# Changing a nanobody against YbaB, variant by variant

The target is the DNA-binding protein YbaB from Micromonosporaceae.

Target sequence: MVNAFEATRARILEAGDAMAQLRVTRHSDDRLIEVTIGPDREVLDLHIADSALRRGDGRAIAQAVLSLIAEAQAEFSRTAQAEYQRITGLTVDPAALDGRDGPAALGRLSREMFGG

Starting nanobody (VHH), numbered sequentially along the chain: EVQLVESGGGLVQPGGSLRLSCTTSTSSVLVFFMGWYRQAPGKQRELVASIAINGGTNYADSMKGRFTISRDNARNTVFLEMNNLTTEDTAVYYCNAKVPLRSWRLKDYWGQGTQVTVSS

Structure prediction before any mutation:
């Protein structure tokens, strides 16, 4: 029989491995743009069909990409939270995982440099 | 970046008691596990006790019945009550916290250690 501590630890470790493997792929409504999102808001892949590029509207494409990334990141967060809760029984708000490592820390430095 | 601050160490006579505490640099960080490890001169760092966010505890076999771990989740603070101390308990005691990152991976944070010395 596994005690409560070891059961919790095992489920948390299992969930961490599952989150490391989690990917969310979304495409635009016209299916011309597709993104894949990984952990920590990472954009793992971006595909833009040649037909979208031939129209020559770079700003429209950029806005579509940014929108799609944001949607995919939001979907990733919801999926991860649900899967984590399923595996561990713990309800963890993804906003509570606002770690200080990486891009968020760099943003804080920029604000200090400019707005100080 | 999470920093851990230990306190409560010191010199105590055999049979005595000490209460160690350790708190994170911020109470807003989510900490899944907190624990205490120790390292005596010339020995490897070893687990003393660990406690999960839901209260489940784990003690090294030699510590059962003498040491009690507890945590205050609201303050992200872990405590170790050590009773009936012997010279074999002399070591540097390190606080550990396992914190989920935005990638959902756990990262270990360690305190700088607090000295516990048991001598007559």
């Amino acid at each position: 029989m596994v005690n409560a501590f070891e059961a919790t630890r095992a489920r948390i470790l299992e969930a961490g491995d599952a989150m490391a493997q989690l990917r969310v792929t979304r495409h635009s409504d016209d299916r011309l743009i597709e993104v894949t999102i990984g952990p920590d808001r990472e954009v793992l892949d971006l595909h833009i069909a040649d037909s979208a590029l031939r129209r020559g509207d770079g700003r429209a494409i950029a806005q579509a990409v940014l929108s799609l990334i944001a949607e995919a990141q939001a979907e990733f967060s919801r999926t991860a939270q649900a899967e984590y809760q399923r595996i561990t029984g713990l309800t963890v708000d993804p906003a509570a995982l606002d770690g200080r490592d990486g891009p968020a820390a760099l943003g804080r430095l920029s604000r200090e440099m400019f707005g100080g | 970046e999470v920093q851990l601050v230990e306190s409560g160490g010191g010199l105590v006579q055999p049979g005595g008691s000490l209460r160690l505490s350790c708190t994170t640099s911020t109470s807003s960080v989510l900490v899944f596990f907190m624990g205490w490890y120790r390292q005596a001169p010339g020995k490897q760092r070893e687990l003393v006790a660990s406690i999960a966010i839901n209260g489940g505890t784990n003690y090294a076999d030699s510590m059962k019945g003498r040491f009690t771990i507890s945590r205050d989740n609201a303050r992200n603070t872990v405590f170790l009550e050590m009773n009936n101390l012997t010279t074999e308990d002399t070591a540097v005691y390190y606080c550990n916290a396992k914190v989920p990152l935005r990638s959902w991976r756990l990262k270990d944070y360690w305190g700088q250690g607090t000295q516990v010395t048991v001598s007559s």

All structures and binding outcomes described here are computed by a model, and none has been measured.

## 1. F33H

F33H is predicted to be strongly deleterious relative to the template, meaning the best design so far, here the starting nanobody. Binder F33, in CDR1, lies against target F5, R9 and I12. With histidine, the model cannot place the nanobody reliably. A smaller, more polar ring probably covers this largely nonpolar helical surface less well.

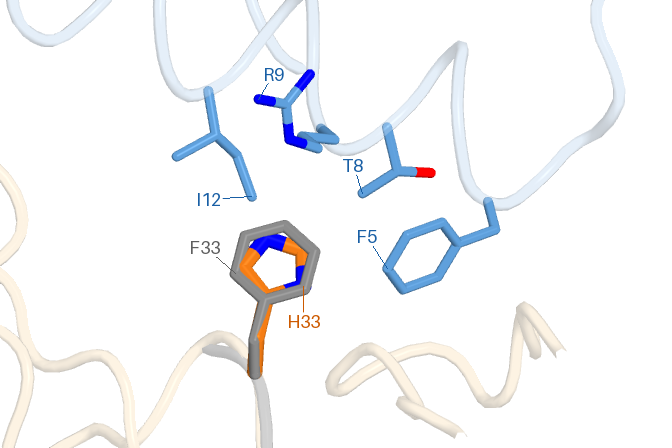
F33H laid onto the template's pose, with the old side chain gray, the new one orange and target F5, T8, R9 and I12 blue. Dashes in these pictures mark polar contacts in a single prediction; the description keeps to bonds found in a majority of the models.

## 2. L30D+F32Y+T57N

L30D+F32Y+T57N comes out far behind in the prediction. In the template's CDR1, L30 touches target V92, and F32 nestles among target I12, Y84, L90 and V92. T57 in CDR2 only grazes target F5. The variant has no dependable pose. Bringing a charge and a hydroxyl into a hydrophobic patch may be costly, though the changes cannot be judged separately.

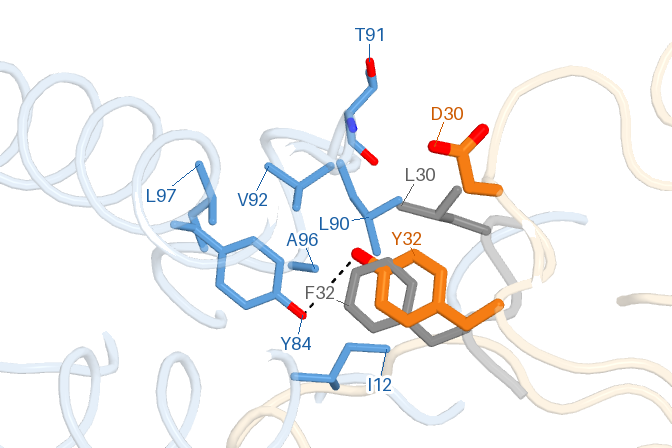
F32Y and L30D with target residues including I12, Y84, L90 and V92.

## 3. S50G+N58Y+Y109F

The prediction puts S50G+N58Y+Y109F far behind the template. Binder S50 and N58, in CDR2, both rest against target F5, while Y109 in CDR3 makes no consistent contact. The variant's placement is uncertain. Removing one side chain and enlarging another could spoil the fit around the F5 ring.

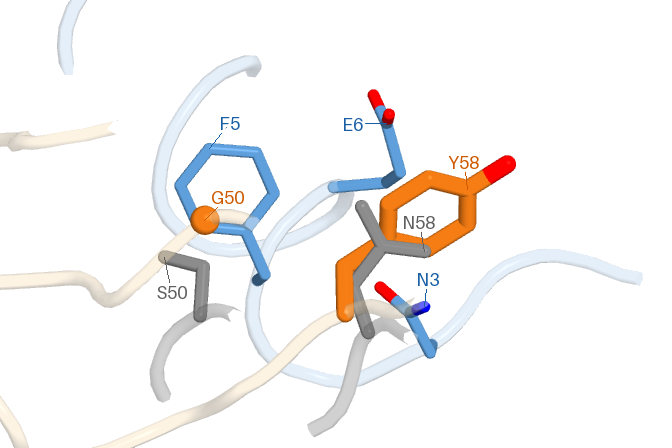
N58Y and S50G with target N3, F5 and E6.

## 4. S50Y+N54L+P100F

S50Y+N54L+P100F is predicted to be highly deleterious. In the template, S50 meets target F5, N54 in CDR2 hydrogen-bonds to target T8, and P100 in CDR3 touches target L97. No convincing complex emerges for the variant. Leucine's side chain cannot make that hydrogen bond, and the two added rings may crowd the interface.

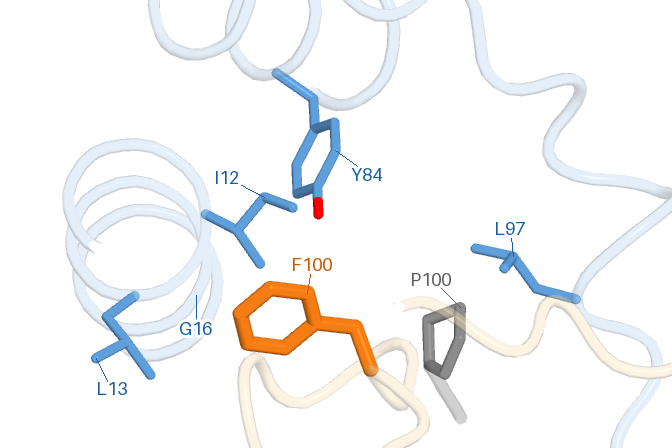
P100F laid onto the template's pose, with target I12, L13, G16, Y84 and L97.

## 5. F33P+I53G+N58Q

With F33P+I53G+N58Q, the design falls far behind in the prediction. The template's F33 and N58 both contact target F5, and I53 in CDR2 leans on target L90. The new contacts are unresolved, but proline and glycine plausibly give up useful hydrophobic surface and may alter the loop backbones.

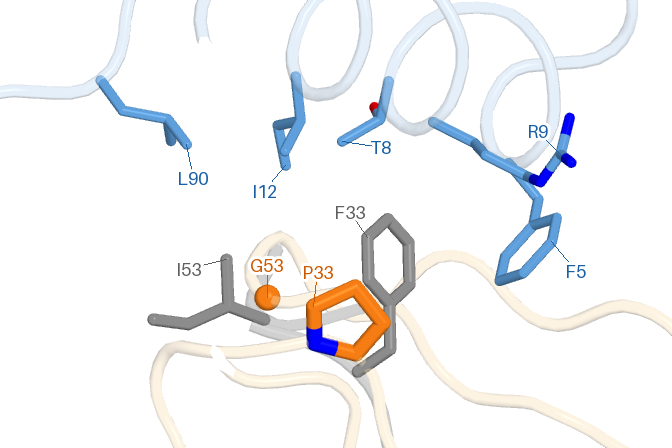
F33P and I53G laid onto the template's pose, with target F5, T8, R9, I12 and L90.

## 6. G56L+T57M+R102T

G56L+T57M+R102T is predicted to be deleterious, though less so than the preceding variants. Binder G56 and T57 only brush target F5. R102, in CDR3, lies against target L97 and near the like charge of target R41. The variant cannot be placed with confidence, and any relief of that repulsion appears to be outweighed by other costs.

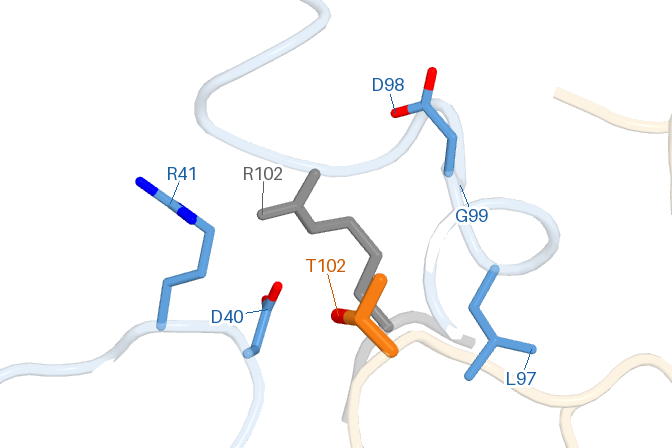
R102T laid onto the template's pose, with target D40, R41, L97, D98 and G99.

## 7. L30V+F32Y+S103R

L30V+F32Y+S103R ends up far behind in the prediction, leaving the starting nanobody as the template. Binder L30 and F32 share target V92, and S103 in CDR3 sits against target D40. Arginine might seem a good partner for that aspartate, but target R41 is adjacent and could repel it. Without a trustworthy pose, the cause stays open.

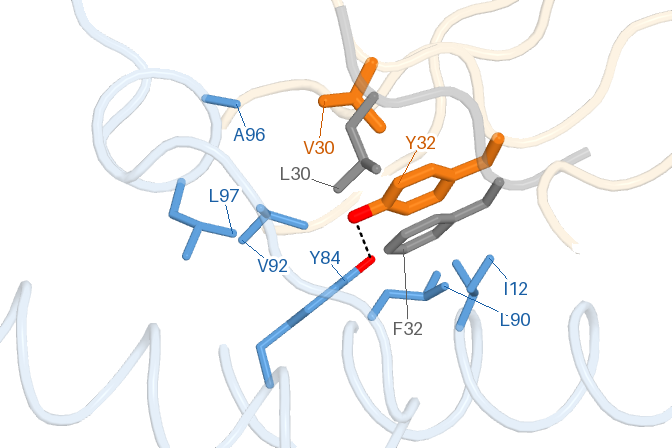
F32Y and L30V with target residues including I12, Y84, L90 and V92.

## 8. L30P

L30P is predicted to be beneficial, and this variant becomes the template. Proline keeps leucine's contact with target V92, while binder W104 in CDR3 gains one with target P94. Because proline restricts the backbone, it may hold CDR1 in a suitable shape while remaining nonpolar, although the contacts alone do not establish this.

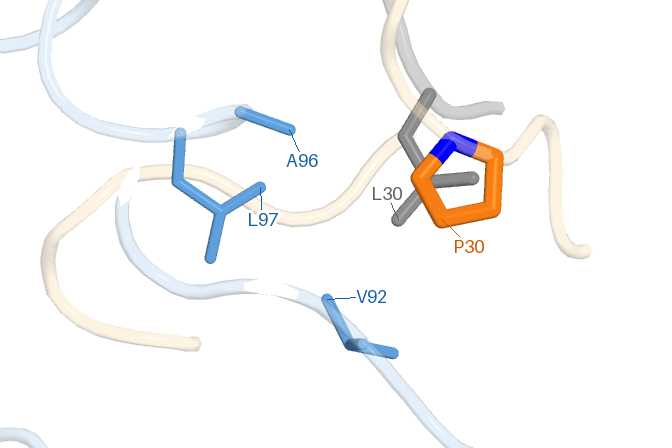
L30P with target V92, A96 and L97.

## 9. R102S

R102S comes out far behind the new template in the prediction. In this template, R102 forms a salt bridge with target D40 and lies along target L97 and D98, despite the nearby target R41. Serine gives no reliable pose. Being short and uncharged, it is unlikely to replace either the ion pair or the packing.

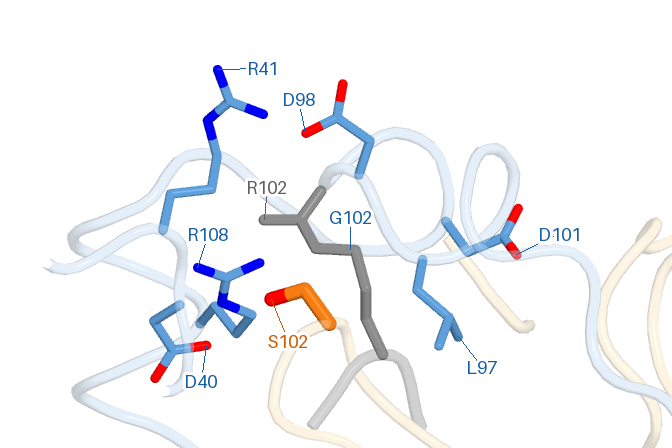
R102S with target residues including D40, R41, L97 and D98.

## 10. R102G

R102G is predicted to be strongly deleterious. Glycine removes the whole side chain that reaches target D40, L97 and D98, and the binding arrangement becomes uncertain. Extra flexibility in CDR3 may contribute, but the similar result with serine points toward the loss of arginine itself.

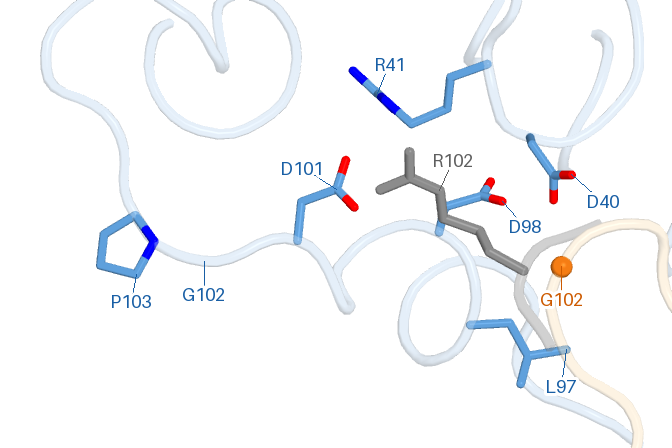
R102G with target residues including D40, R41, L97 and D98.

## 11. F32Y+F33Q+S50Q

The model ranks F32Y+F33Q+S50Q far behind the template. The binder's two phenylalanines together span the target from F5 and I12 to Y84, L90 and V92, with binder S50 also against F5. The variant lacks a credible pose. Making both CDR1 positions more polar may weaken this hydrophobic cover. F32Y has now appeared in three losing variants, but never alone.

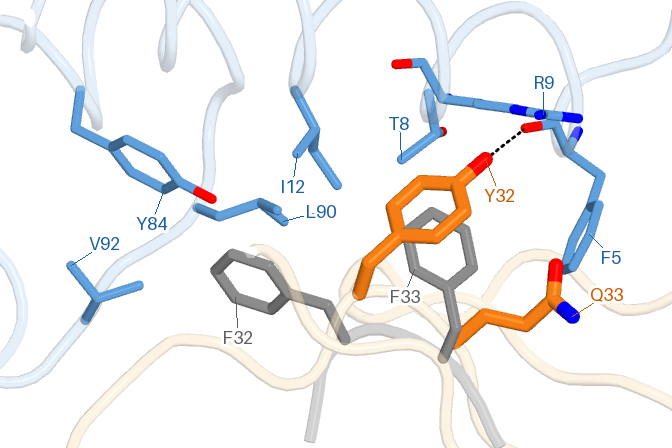
F32Y and F33Q with target residues including F5, I12, Y84 and L90.

## 12. F33W

F33W is predicted to be highly deleterious. The template's F33 fits against target F5, T8, R9 and I12, whereas tryptophan leaves the complex poorly defined. Taken with F33H, this suggests that aromaticity is not enough: the site seems to prefer a nonpolar ring of phenylalanine's size.

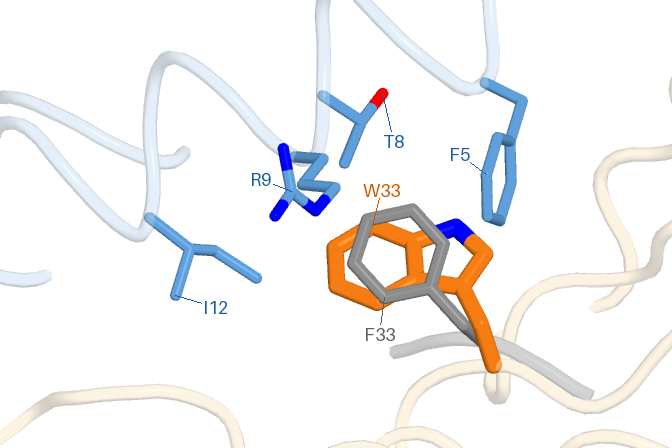
F33W with target F5, T8, R9 and I12.

## 13. F33D+S50L+R105K

In the prediction, F33D+S50L+R105K lands far behind. Binder F33 and S50 both meet target F5, while R105 in CDR3 only skims target A20. The new contacts cannot be read reliably. Replacing the ring with a carboxylate is a likely cost, given the single changes at position 33, but the other two changes may contribute.

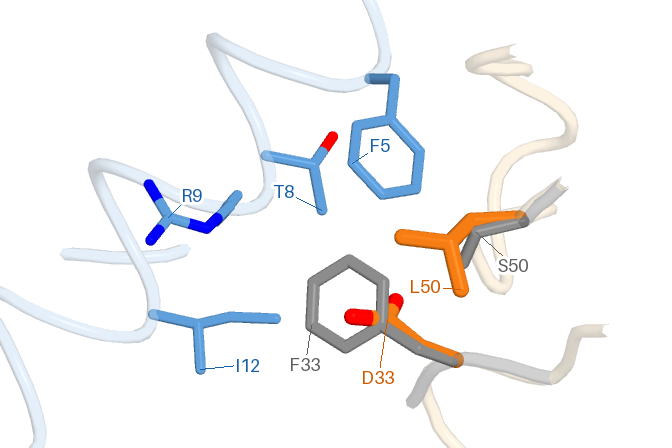
F33D and S50L laid onto the template's pose, with target F5, T8, R9 and I12.

## 14. I53W

I53W is predicted to be strongly deleterious. Tryptophan still touches target L90, as isoleucine does, but the nanobody shifts and binder P30 loses its contact with target V92. The bulky ring seems to be accommodated by moving the binder, so keeping a local contact does not guarantee keeping the wider fit.

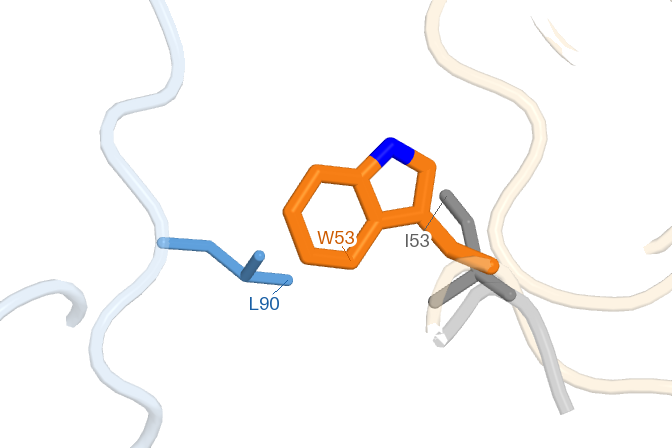
I53W with target L90.

## 15. S50R+G56N+V99I

S50R+G56N+V99I comes out far behind in the prediction. In the template, S50 rests on target F5, G56 lightly touches target A4 and F5, and V99 in CDR3 has no lasting contact. The model finds no clear placement for the variant. Arginine may be too large beside F5, although position 50 is never changed alone.

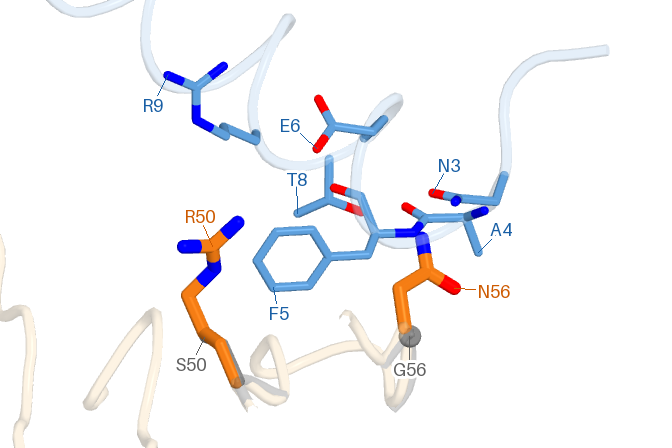
G56N and S50R laid onto the template's pose, with target residues including A4, F5 and R9.

## 16. R102A

The model predicts R102A to be highly deleterious. Alanine cannot reproduce arginine's salt bridge with target D40 and offers little surface to target L97 and D98. As with serine and glycine, no firm pose results, which supports the inference that length, positive charge or both matter here.

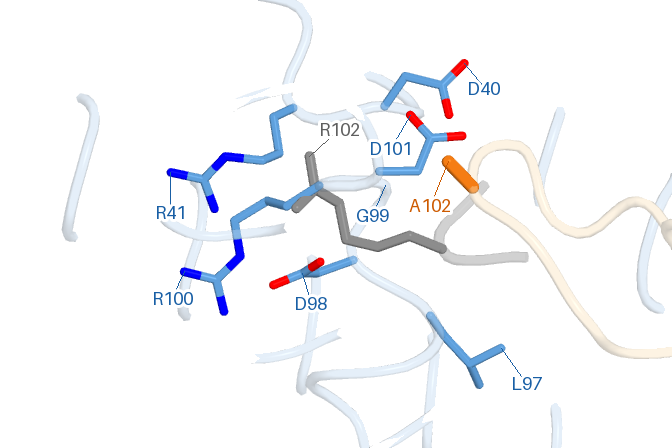
R102A with target residues including D40, R41, L97 and D98.

## 17. A52F+R102K+W104L

A52F+R102K+W104L falls far behind in the prediction. In the template, A52 in CDR2 sits against target F5 and T8, R102 pairs with target D40, and W104 lodges among target M19, A80, Q81, Y84, V92, P94 and L97. The variant's pose is unresolved. Phenylalanine may crowd alanine's site, and leucine may underfill tryptophan's. Lysine keeps the charge, but whether it could replace arginine remains unknown.

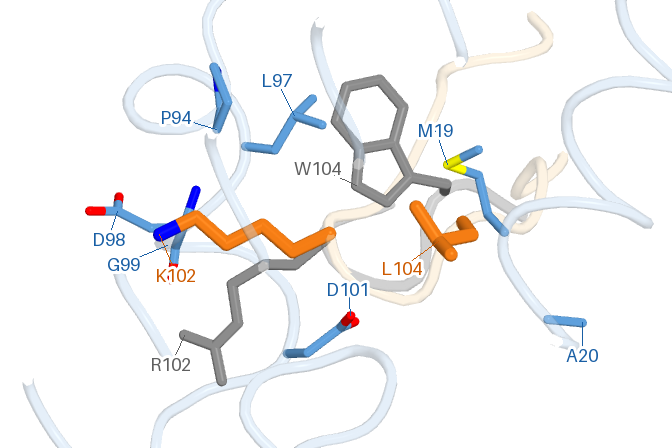
W104L and R102K laid onto the template's pose, with target residues including M19, P94, L97 and D98.

## 18. F32M+N54D+P100L

F32M+N54D+P100L comes out ahead in the prediction, and all three changes are kept. Binder M32 retains target I12 and Y84 but gives up L90 and V92. Binder L100 reaches target Y84 and V92 as well as proline's partner L97, and D54 preserves the hydrogen bond to target T8.

Elsewhere, binder P30 moves from target V92 to A96 and L97, R102 gains a hydrogen bond to the backbone of target D40, and F33 loses contact with target T8. Flexible methionine and the longer-reaching leucine may share the hydrophobic patch more effectively, but no single change can take the credit.

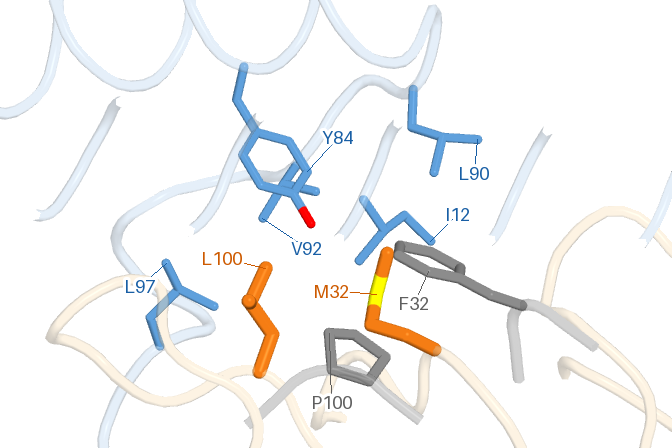
F32M and P100L with target I12, Y84, L90, V92 and L97.

## The resulting design

The best design overall is L30P+F32M+N54D+P100L. It comes out far ahead of the starting nanobody in the prediction, with a confidently modelled interface.

Final sequence: EVQLVESGGGLVQPGGSLRLSCTTSTSSVPVMFMGWYRQAPGKQRELVASIAIDGGTNYADSMKGRFTISRDNARNTVFLEMNNLTTEDTAVYYCNAKVLLRSWRLKDYWGQGTQVTVSS

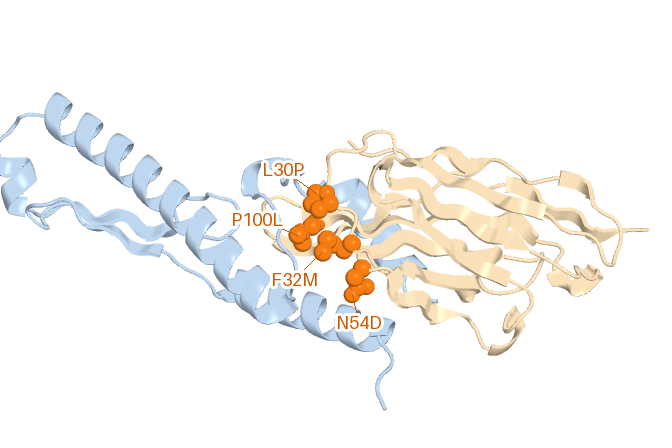
The whole final complex, with the target pale blue, the binder pale orange and the side chains that differ from the start as orange spheres.

## What YbaB wants from a binder

The predictions favor closely fitted hydrophobic side chains, supported by a few polar contacts. The clearest preferences are phenylalanine at binder position 33, against target F5, R9 and I12, and arginine at 102, pairing with target D40. Proline is favored over leucine at 30, and isoleucine over tryptophan at 53, beside target L90.

Other preferences rest on modelled contacts and combined changes. Binder W104 fills a broad site around target M19, Y84 and L97, with nonpolar M32 and L100 also covering Y84. Binder S50, A52 and N58 surround target F5 with modestly sized side chains, and asparagine or aspartate at 54 supplies a hydrogen bond to target T8.

The predictions argue against polar or oversized replacements at 33, small uncharged residues at 102 and a bulky ring at 53. More tentatively, they discourage tyrosine at 32, larger residues at 50 and 52, and a smaller side chain at 104.